# Editing a nanobody against a bacterial DUF861 domain-containing protein

Target sequence: MRATRDELPILFGAEPATVRGADWEGLRAMIVSLPAGTDLAPVLKGLPNDLCPCPHWGYVLKGRIRVTYAEGEEILRAGDLFYLPPGHTPLVEEDVEFVEFSRPAEHQAVLDVVERNVAAAGAA

Starting nanobody (VHH): QVQLQESGGGSVQAGGSLRLSCVASGSTDSPFIMDWYRQAPGKQRELVAGIFYSRKANYGDFVKGRFTISRDNAKNTVYLQMDSLKPEDTAVYYCAALDFNFPSPGERYWGHGTQVTVSS

In silico complex, binder last:
Amino acid sequence: MRATRDELPILFGAEPATVRGADWEGLRAMIVSLPAGTDLAPVLKGLPNDLCPCPHWGYVLKGRIRVTYAEGEEILRAGDLFYLPPGHTPLVEEDVEFVEFSRPAEHQAVLDVVERNVAAAGAA
Amino acid sequence: QVQLQESGGGSVQAGGSLRLSCVASGSTDSPFIMDWYRQAPGKQRELVAGIFYSRKANYGDFVKGRFTISRDNAKNTVYLQMDSLKPEDTAVYYCAALDFNFPSPGERYWGHGTQVTVSS
Repeated sequence: MRATRDELPILFGAEPATVRGADWEGLRAMIVSLPAGTDLAPVLKGLPNDLCPCPHWGYVLKGRIRVTYAEGEEILRAGDLFYLPPGHTPLVEEDVEFVEFSRPAEHQAVLDVVERNVAAAGAA
Repeated sequence: QVQLQESGGGSVQAGGSLRLSCVASGSTDSPFIMDWYRQAPGKQRELVAGIFYSRKANYGDFVKGRFTISRDNAKNTVYLQMDSLKPEDTAVYYCAALDFNFPSPGERYWGHGTQVTVSS
């Protein structure tokens, strides 16, 4: 099975910031697009230590992401294969597109919190 | 500026049905969240239903399966199918939208409202 970016259902967001994906054989396969300036720290509030606990495996197609951990940080760039262990928060420095794989239940738990935080912030 | 235009309100007898529509115009792509609220005279505005761009929906407790929210992202339109209407559903129904400025708080926009009147 295969899909292009635009064939994948939107799991979260709206253009220009989308998480598109499908659950194939126990993995969530995603193509993620995020504009420069996207900082996820505020919307991760309520997760353990306010950090994303979902492990991510992926590959950066375009752009640059700064990933902060409890004890340091790293930069992901176009062409990088990556693994993000639990306890991370991304800041998008250049418009990014990347492929990501995660376990569906762990990823969905993060999305549910992010959606709640975004909706609550707009309700004021 | 995003502008919201509701339609489909009117008068109906108890047990009847109405379908509300709301079209968003005037700015970016389809809104991230589109909601229906209602307000009866002398009461506080309350959430009826909301729907994300992903089509994940949520409902106020009083709905109890009688209403269904849906959206057409290509048309920037949200719908509220209201079935088994009761006199207690009489209110002005407002469309609301939250634009997408993720991760920053988006701006919430309101329509002018459409009257729904349910006679016993």

The site combines two target loops, around I10–A17 and G37–D39, with helical surface at L40, V43 and Q108–G122. It offers nonpolar side chains such as F12, L40, V43 and V118, along with the acidic pair D112 and E115. Numbering is sequential along each chain and follows no antibody scheme.

Every structure and binding outcome here comes from prediction, and none from measurement. Each candidate is built from the template, the best design so far, and compared with it. Edited residues always belong to the binder.

## Candidate 1: F100L and F102M

In CDR3, F100 rests on target G13, A14 and A17, while F102 lies against target F12, T38, L40, V43 and V118. After F100L and F102M, the binder is predicted to hold the target more loosely than the template does.

No reliable pose emerges, so the new contacts are unknown. Both replacements are nonpolar, which suggests that hydrophobicity alone cannot stand in for the two rings.

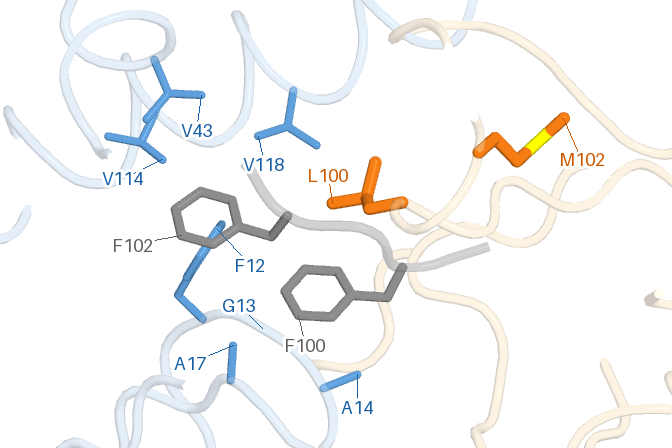
F100L and F102M laid onto the template's pose near target F12, A14 and V118, with old side chains gray, new ones orange and target residues blue. Dashes in these pictures mark polar contacts in a single prediction; a bond that most other predictions lack is treated as absent in the text.

## Candidate 2: S30N, F52Y and F100Y

S30 in CDR1 grazes target A14, F52 in CDR2 leans on target E115, and F100 meets the target's G13–A17 loop. The predicted outcome of these edits is a loss of binding.

The model cannot place this binder with confidence. Each tyrosine adds a hydroxyl that is costly to bury without a partner, but no single edit can be blamed.

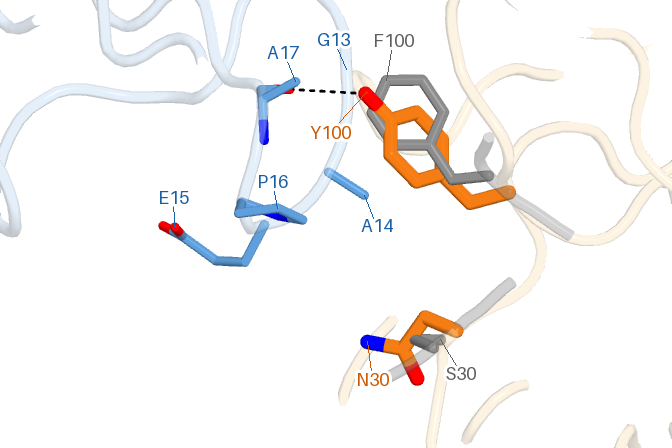
F100Y and S30N beside the target loop G13–A17.

## Candidate 3: D29G, S30W and F100Y

D29 and S30 only brush target E15 and A14, respectively, on the loop that F100 also touches. With all three edited, the result is expected to be a looser binder than the template.

Its pose is uncertain. A flexible glycine next to a bulky tryptophan may disturb CDR1, though F100Y could also contribute.

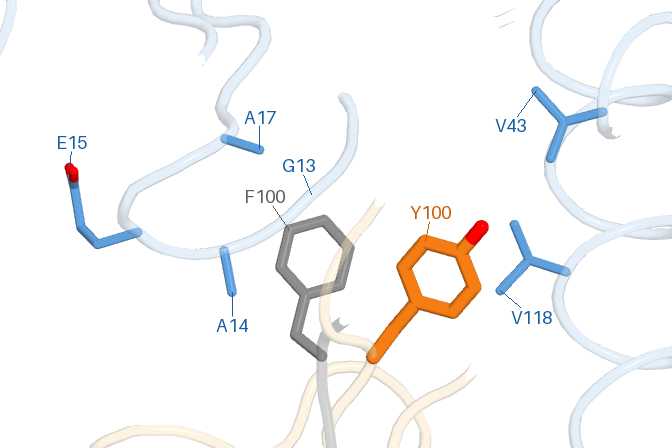
F100Y with target G13, A14, A17, V43 and V118.

## Candidate 4: F32R, S54F and F102L

F32 in CDR1 touches target F12, G13 and V118, S54 touches target I10, and F102 covers the nonpolar patch around target L40. After these edits, the modelled hold on the target is looser than the template's.

There is no dependable structure to inspect. Placing charged arginine against nonpolar surface is one plausible cost.

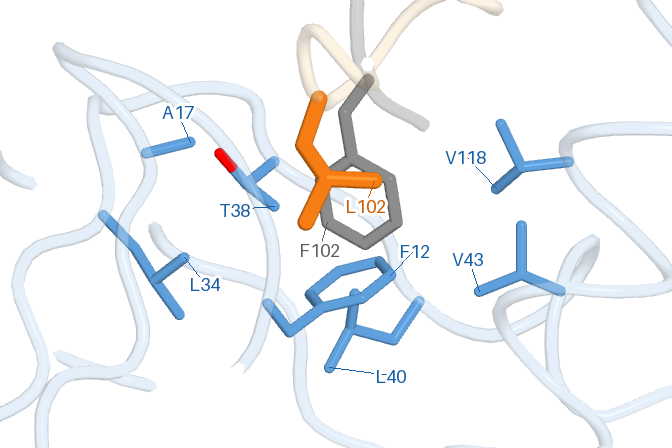
F102L among target F12, T38, L40, V43 and V118.

## Candidate 5: F52Y and P103A

F52 sits against target E115, and P103 in CDR3 against target T38 and D39. The computed outcome of editing both is a loss of binding.

One edit adds a hydroxyl and the other frees the backbone from proline's ring. Without a trustworthy pose, the cause stays open.

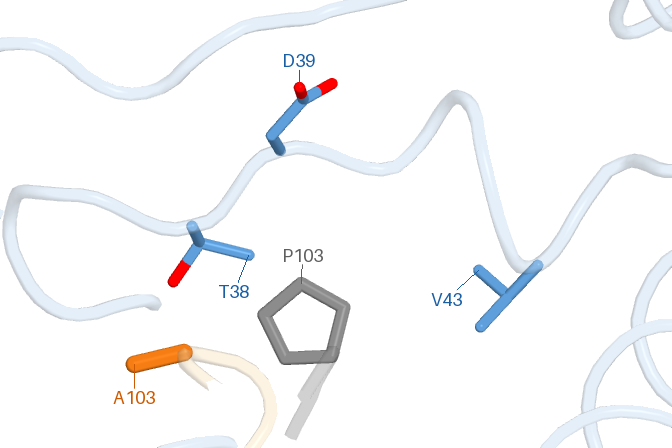
P103A laid onto the template's pose beside target T38, D39 and V43.

## Candidate 6: F100V and F102Y

Under evaluation are a smaller side chain where F100 meets target G13, A14 and A17, and an added hydroxyl where F102 meets the nonpolar patch. The result is predicted to bind more loosely than the template.

Its contacts are unresolved. Valine may fall short of the loop, or the hydroxyl may sit poorly among hydrocarbons.

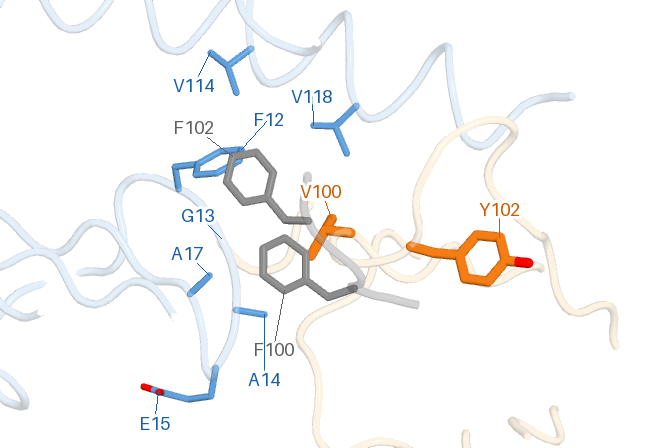
F102Y and F100V laid onto the template's pose near target F12, A14, A17 and V118.

## Candidate 7: F32L, F52T and F100W

F32 bridges target F12 and V118, F52 contacts target E115, and F100 lies by target A14. After these edits, the binder is expected to grip more loosely than the template.

No convincing pose is found. Removing two rings while enlarging a third may spoil the fit.

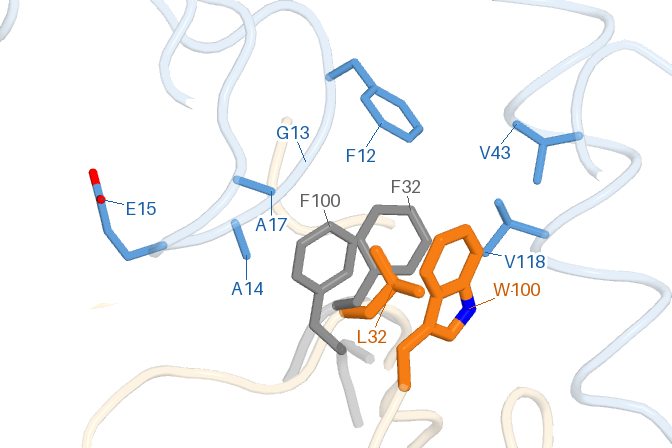
F100W and F32L laid onto the template's pose near target F12, G13, A14 and V118.

## Candidate 8: S30D, S54G and F102Y

S30 skims target A14, S54 rests on target I10, and F102 occupies the nonpolar patch. The predicted outcome of the three edits is weaker binding.

The placement is again unreliable. F102Y now appears in two losing candidates, hinting that the patch prefers a plain ring, although both carry other edits.

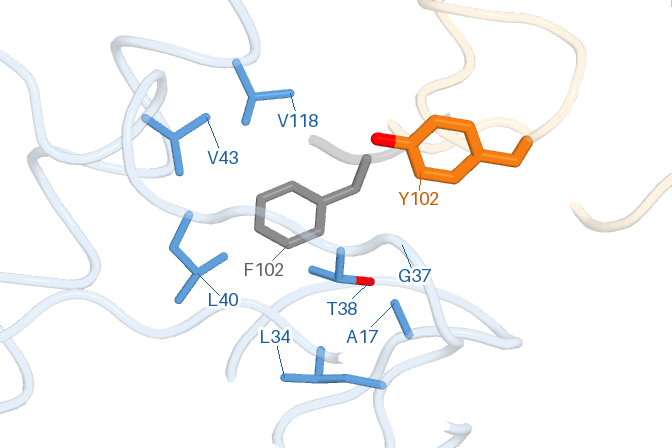
F102Y laid onto the template's pose among target T38, L40, V43 and V118.

## Candidate 9: F100Y and P103A

F100 contacts target G13, A14 and A17, and P103 contacts target T38 and D39. With this pair edited, the result is predicted to be a tighter binder, and it becomes the template.

Y100 now lies on target V43 and V118, and A103 on target G37. Binder F102 gains a backbone-to-backbone hydrogen bond with target D39, while binder P105 leaves target A121. Removing proline may let CDR3 settle differently. Each edit has lost in other company, so the benefit may depend on the pairing.

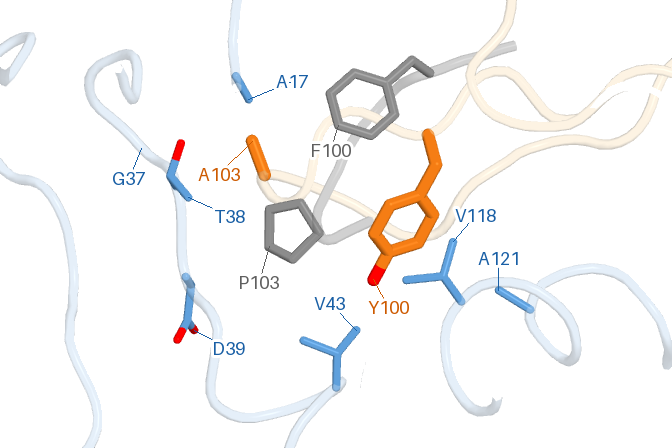
F100Y and P103A with target G37, D39, V43 and V118.

## Candidate 10: D29S, F52Y and S54T

In the new template, D29 touches target E15, F52 target E115, and S54 target I10. After these edits, the binder is modelled as holding on more loosely.

Its pose cannot be trusted. Both CDR2 edits add bulk, for which there may be little room.

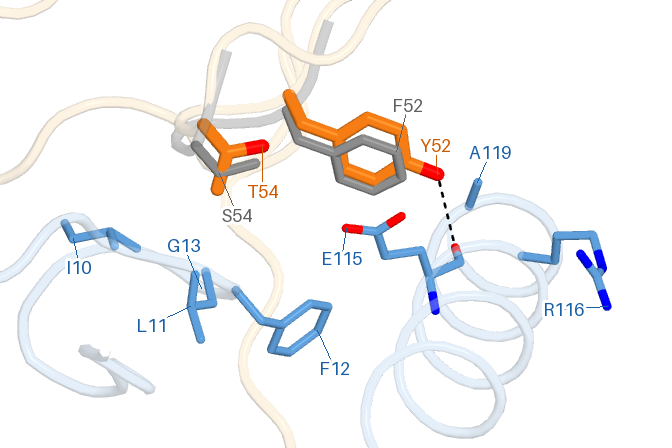
S54T and F52Y near target I10, F12 and E115.

## Candidate 11: S30N and R108K

S30 lightly touches target A14, and R108 in CDR3 hydrogen-bonds to the backbone of target A119. The predicted outcome of these edits is a large loss of binding.

No firm contacts can be read. Lysine keeps the charge but may not reproduce arginine's hydrogen bond from this loop conformation.

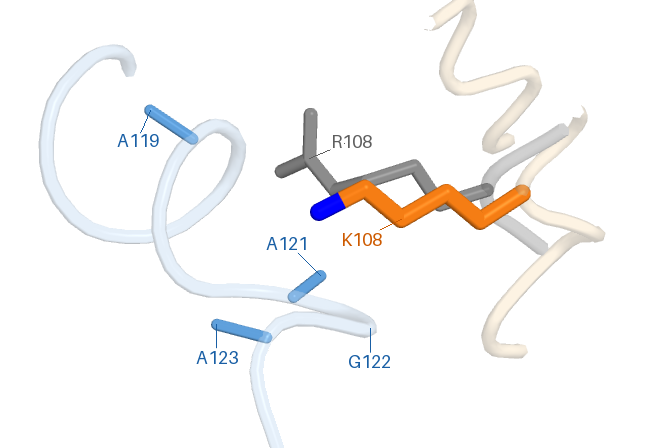
R108K laid onto the template's pose beside target A119, A121 and G122.

## Candidate 12: S30N and F52Y

This pair alters S30, at the fringe of target A14, and F52, against target E115. The result is computed to be a looser binder than the template.

The geometry is uncertain. Every candidate containing F52Y has lost, which casts suspicion on the hydroxyl without isolating it.

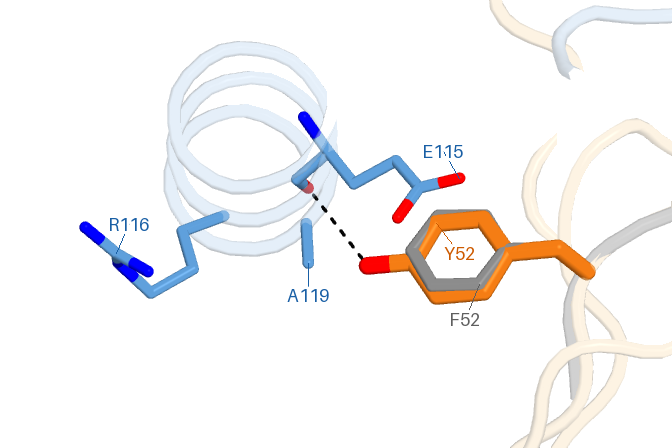
F52Y beside target E115, R116 and A119.

## Candidate 13: D29N, F52L and S54D

D29, F52 and S54 meet target E15, E115 and I10, respectively. After these edits, the binder is predicted to hold on far more loosely than the template.

The model offers no secure pose. Leucine gives up a flat ring, and aspartate brings charge toward nonpolar target I10; either could hurt.

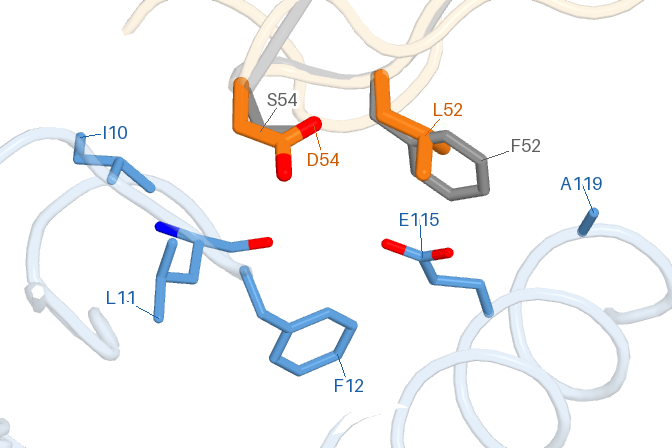
S54D and F52L laid onto the template's pose near target I10, F12 and E115.

## Candidate 14: S30N, P105G and R108K

S30 grazes target A14, P105 has no lasting target contact, and R108 bonds to the backbone of target A119. The predicted outcome is a large gain in binding, and all three edits enter the template.

N30 still only grazes target A14, G105 makes no stable contact, and K108 rests on target G122. Binder K56 regains a salt bridge to target D112 that the starting design had. Only P105G separates this design from candidate 11, so it makes the difference in this background, perhaps by letting CDR3 adopt a shape that proline forbids.

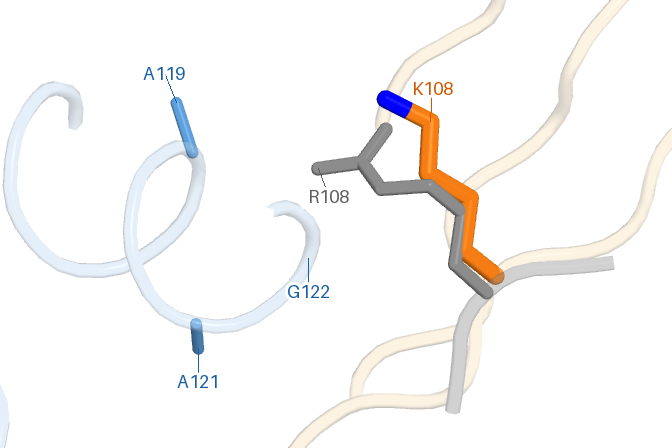
R108K with target A119, A121 and G122.

## Candidate 15: Y53G, L98N and F102P

Y53 covers target I10, G13 and A14, and L98 meets target V118 and G122. F102 fills the nonpolar patch and bonds to the backbone of target D39. With these three replaced, the expected result is a far looser binder.

No credible pose remains. The edits strip away much nonpolar surface, and proline cannot donate a backbone hydrogen bond, so several costs probably add up.

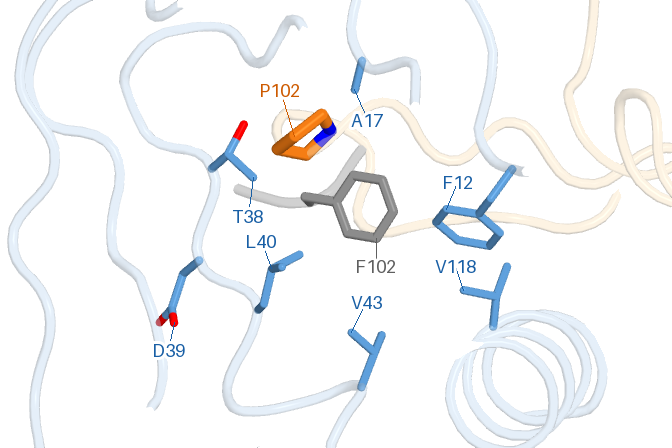
F102P laid onto the template's pose among target F12, D39, L40 and V43.

## Candidate 16: L98Y and K108Q

L98 touches target V118 and G122, and K108 also rests on that glycine. After these edits, the predicted hold is far looser than the template's.

Y98 keeps leucine's contacts and adds target A121, binder I33 reaches target V118, and Q108 scarcely meets target G122. These contacts do not explain so large a drop. Crowding by tyrosine or the loss of a positive charge facing an acidic target may contribute.

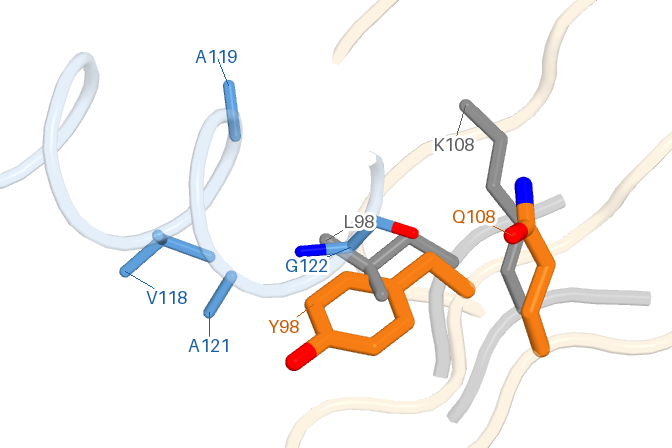
L98Y and K108Q beside target V118, A119, A121 and G122.

## Candidate 17: D29S and R55Q

Neither D29 in CDR1 nor R55 in CDR2 keeps a steady contact with the target in this template. The computed outcome of editing them is a gain in binding, and both edits are kept.

S29 and Q55 also lack stable contacts, but binder N30 gains a hydrogen bond to the backbone of target E15. Removing aspartate may ease repulsion from that glutamate, though R55Q could share the credit.

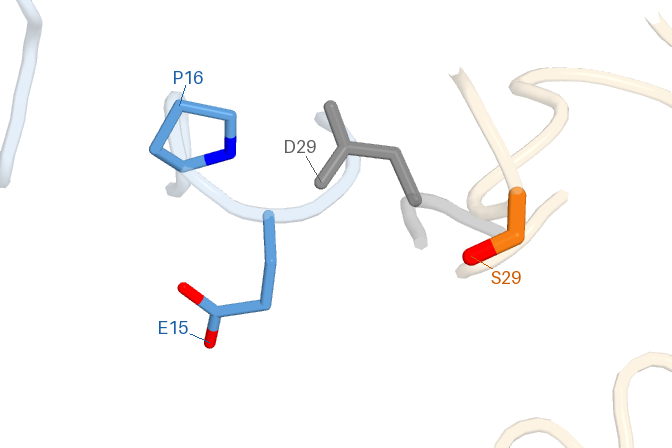
D29S near target E15 and P16.

## Candidate 18: F102I and A103S

F102 touches target F12, A17, T38, L40 and V43 and bonds to the backbone of target D39, while A103 touches target G37. With both edited, the result is predicted to be a far looser binder than the template.

I102 retains target T38, L40 and V43 but loses the rest, including the hydrogen bond. S103 shifts to target D39. Binder I33 gains target V118, but binder Y100 and K108 lose their packing against target A121 and G122. Isoleucine probably cannot span the patch as the ring does, although serine may also displace the loop.

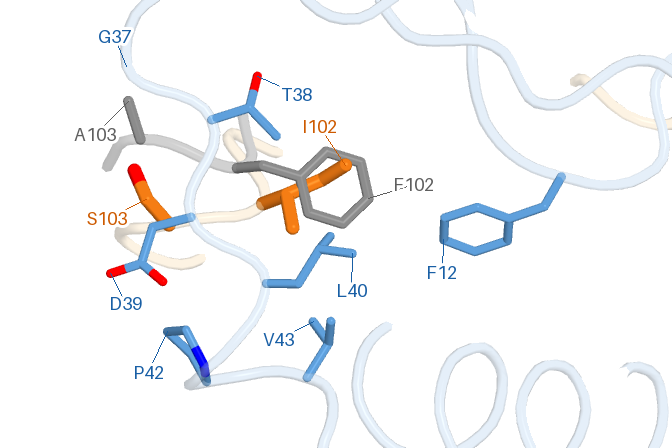
F102I and A103S among target F12, G37, D39, L40 and V43.

## The final design

The best design is candidate 17, predicted to bind far more tightly than the start, with a confidently modelled interface. It carries D29S, S30N, R55Q, F100Y, P103A, P105G and R108K.

Final sequence: QVQLQESGGGSVQAGGSLRLSCVASGSTSNPFIMDWYRQAPGKQRELVAGIFYSQKANYGDFVKGRFTISRDNAKNTVYLQMDSLKPEDTAVYYCAALDYNFASGGEKYWGHGTQVTVSS

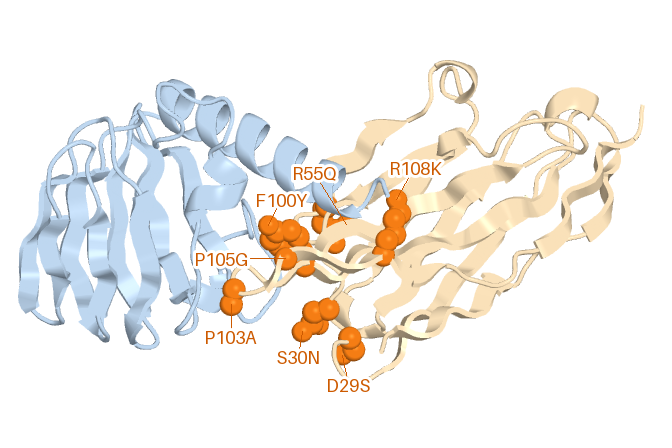
The whole final complex, with the target pale blue, the binder pale orange and the side chains that differ from the start as orange spheres.

## What this target wants from a binder

The predictions favor an aromatic core: binder F102 across target F12, L40 and V43, binder F32 on target F12 and V118, and binder Y100 on target V43, V118 and A121. Nonpolar L98 extends the binder's cover along the helix.

In CDR2 they favor F52 against target E115, aromatic Y53 and small S54 by target I10, and positive K56 pairing with target D112 and E115, though that lysine is never varied. At the edges, binder N30 offers a hydrogen bond to the backbone of target E15, and binder K108 rests on target G122.

They also favor small residues in place of proline at binder positions 103 and 105, and neutral polar ones at 29 and 55. Position 105 shows that a residue can matter without steadily touching the target.

They disfavor replacing binder F32, F52, S54, L98 or F102, even with similar side chains. Every such candidate is predicted to bind more weakly, but these edits always come in groups, so the case against any one of them remains an inference.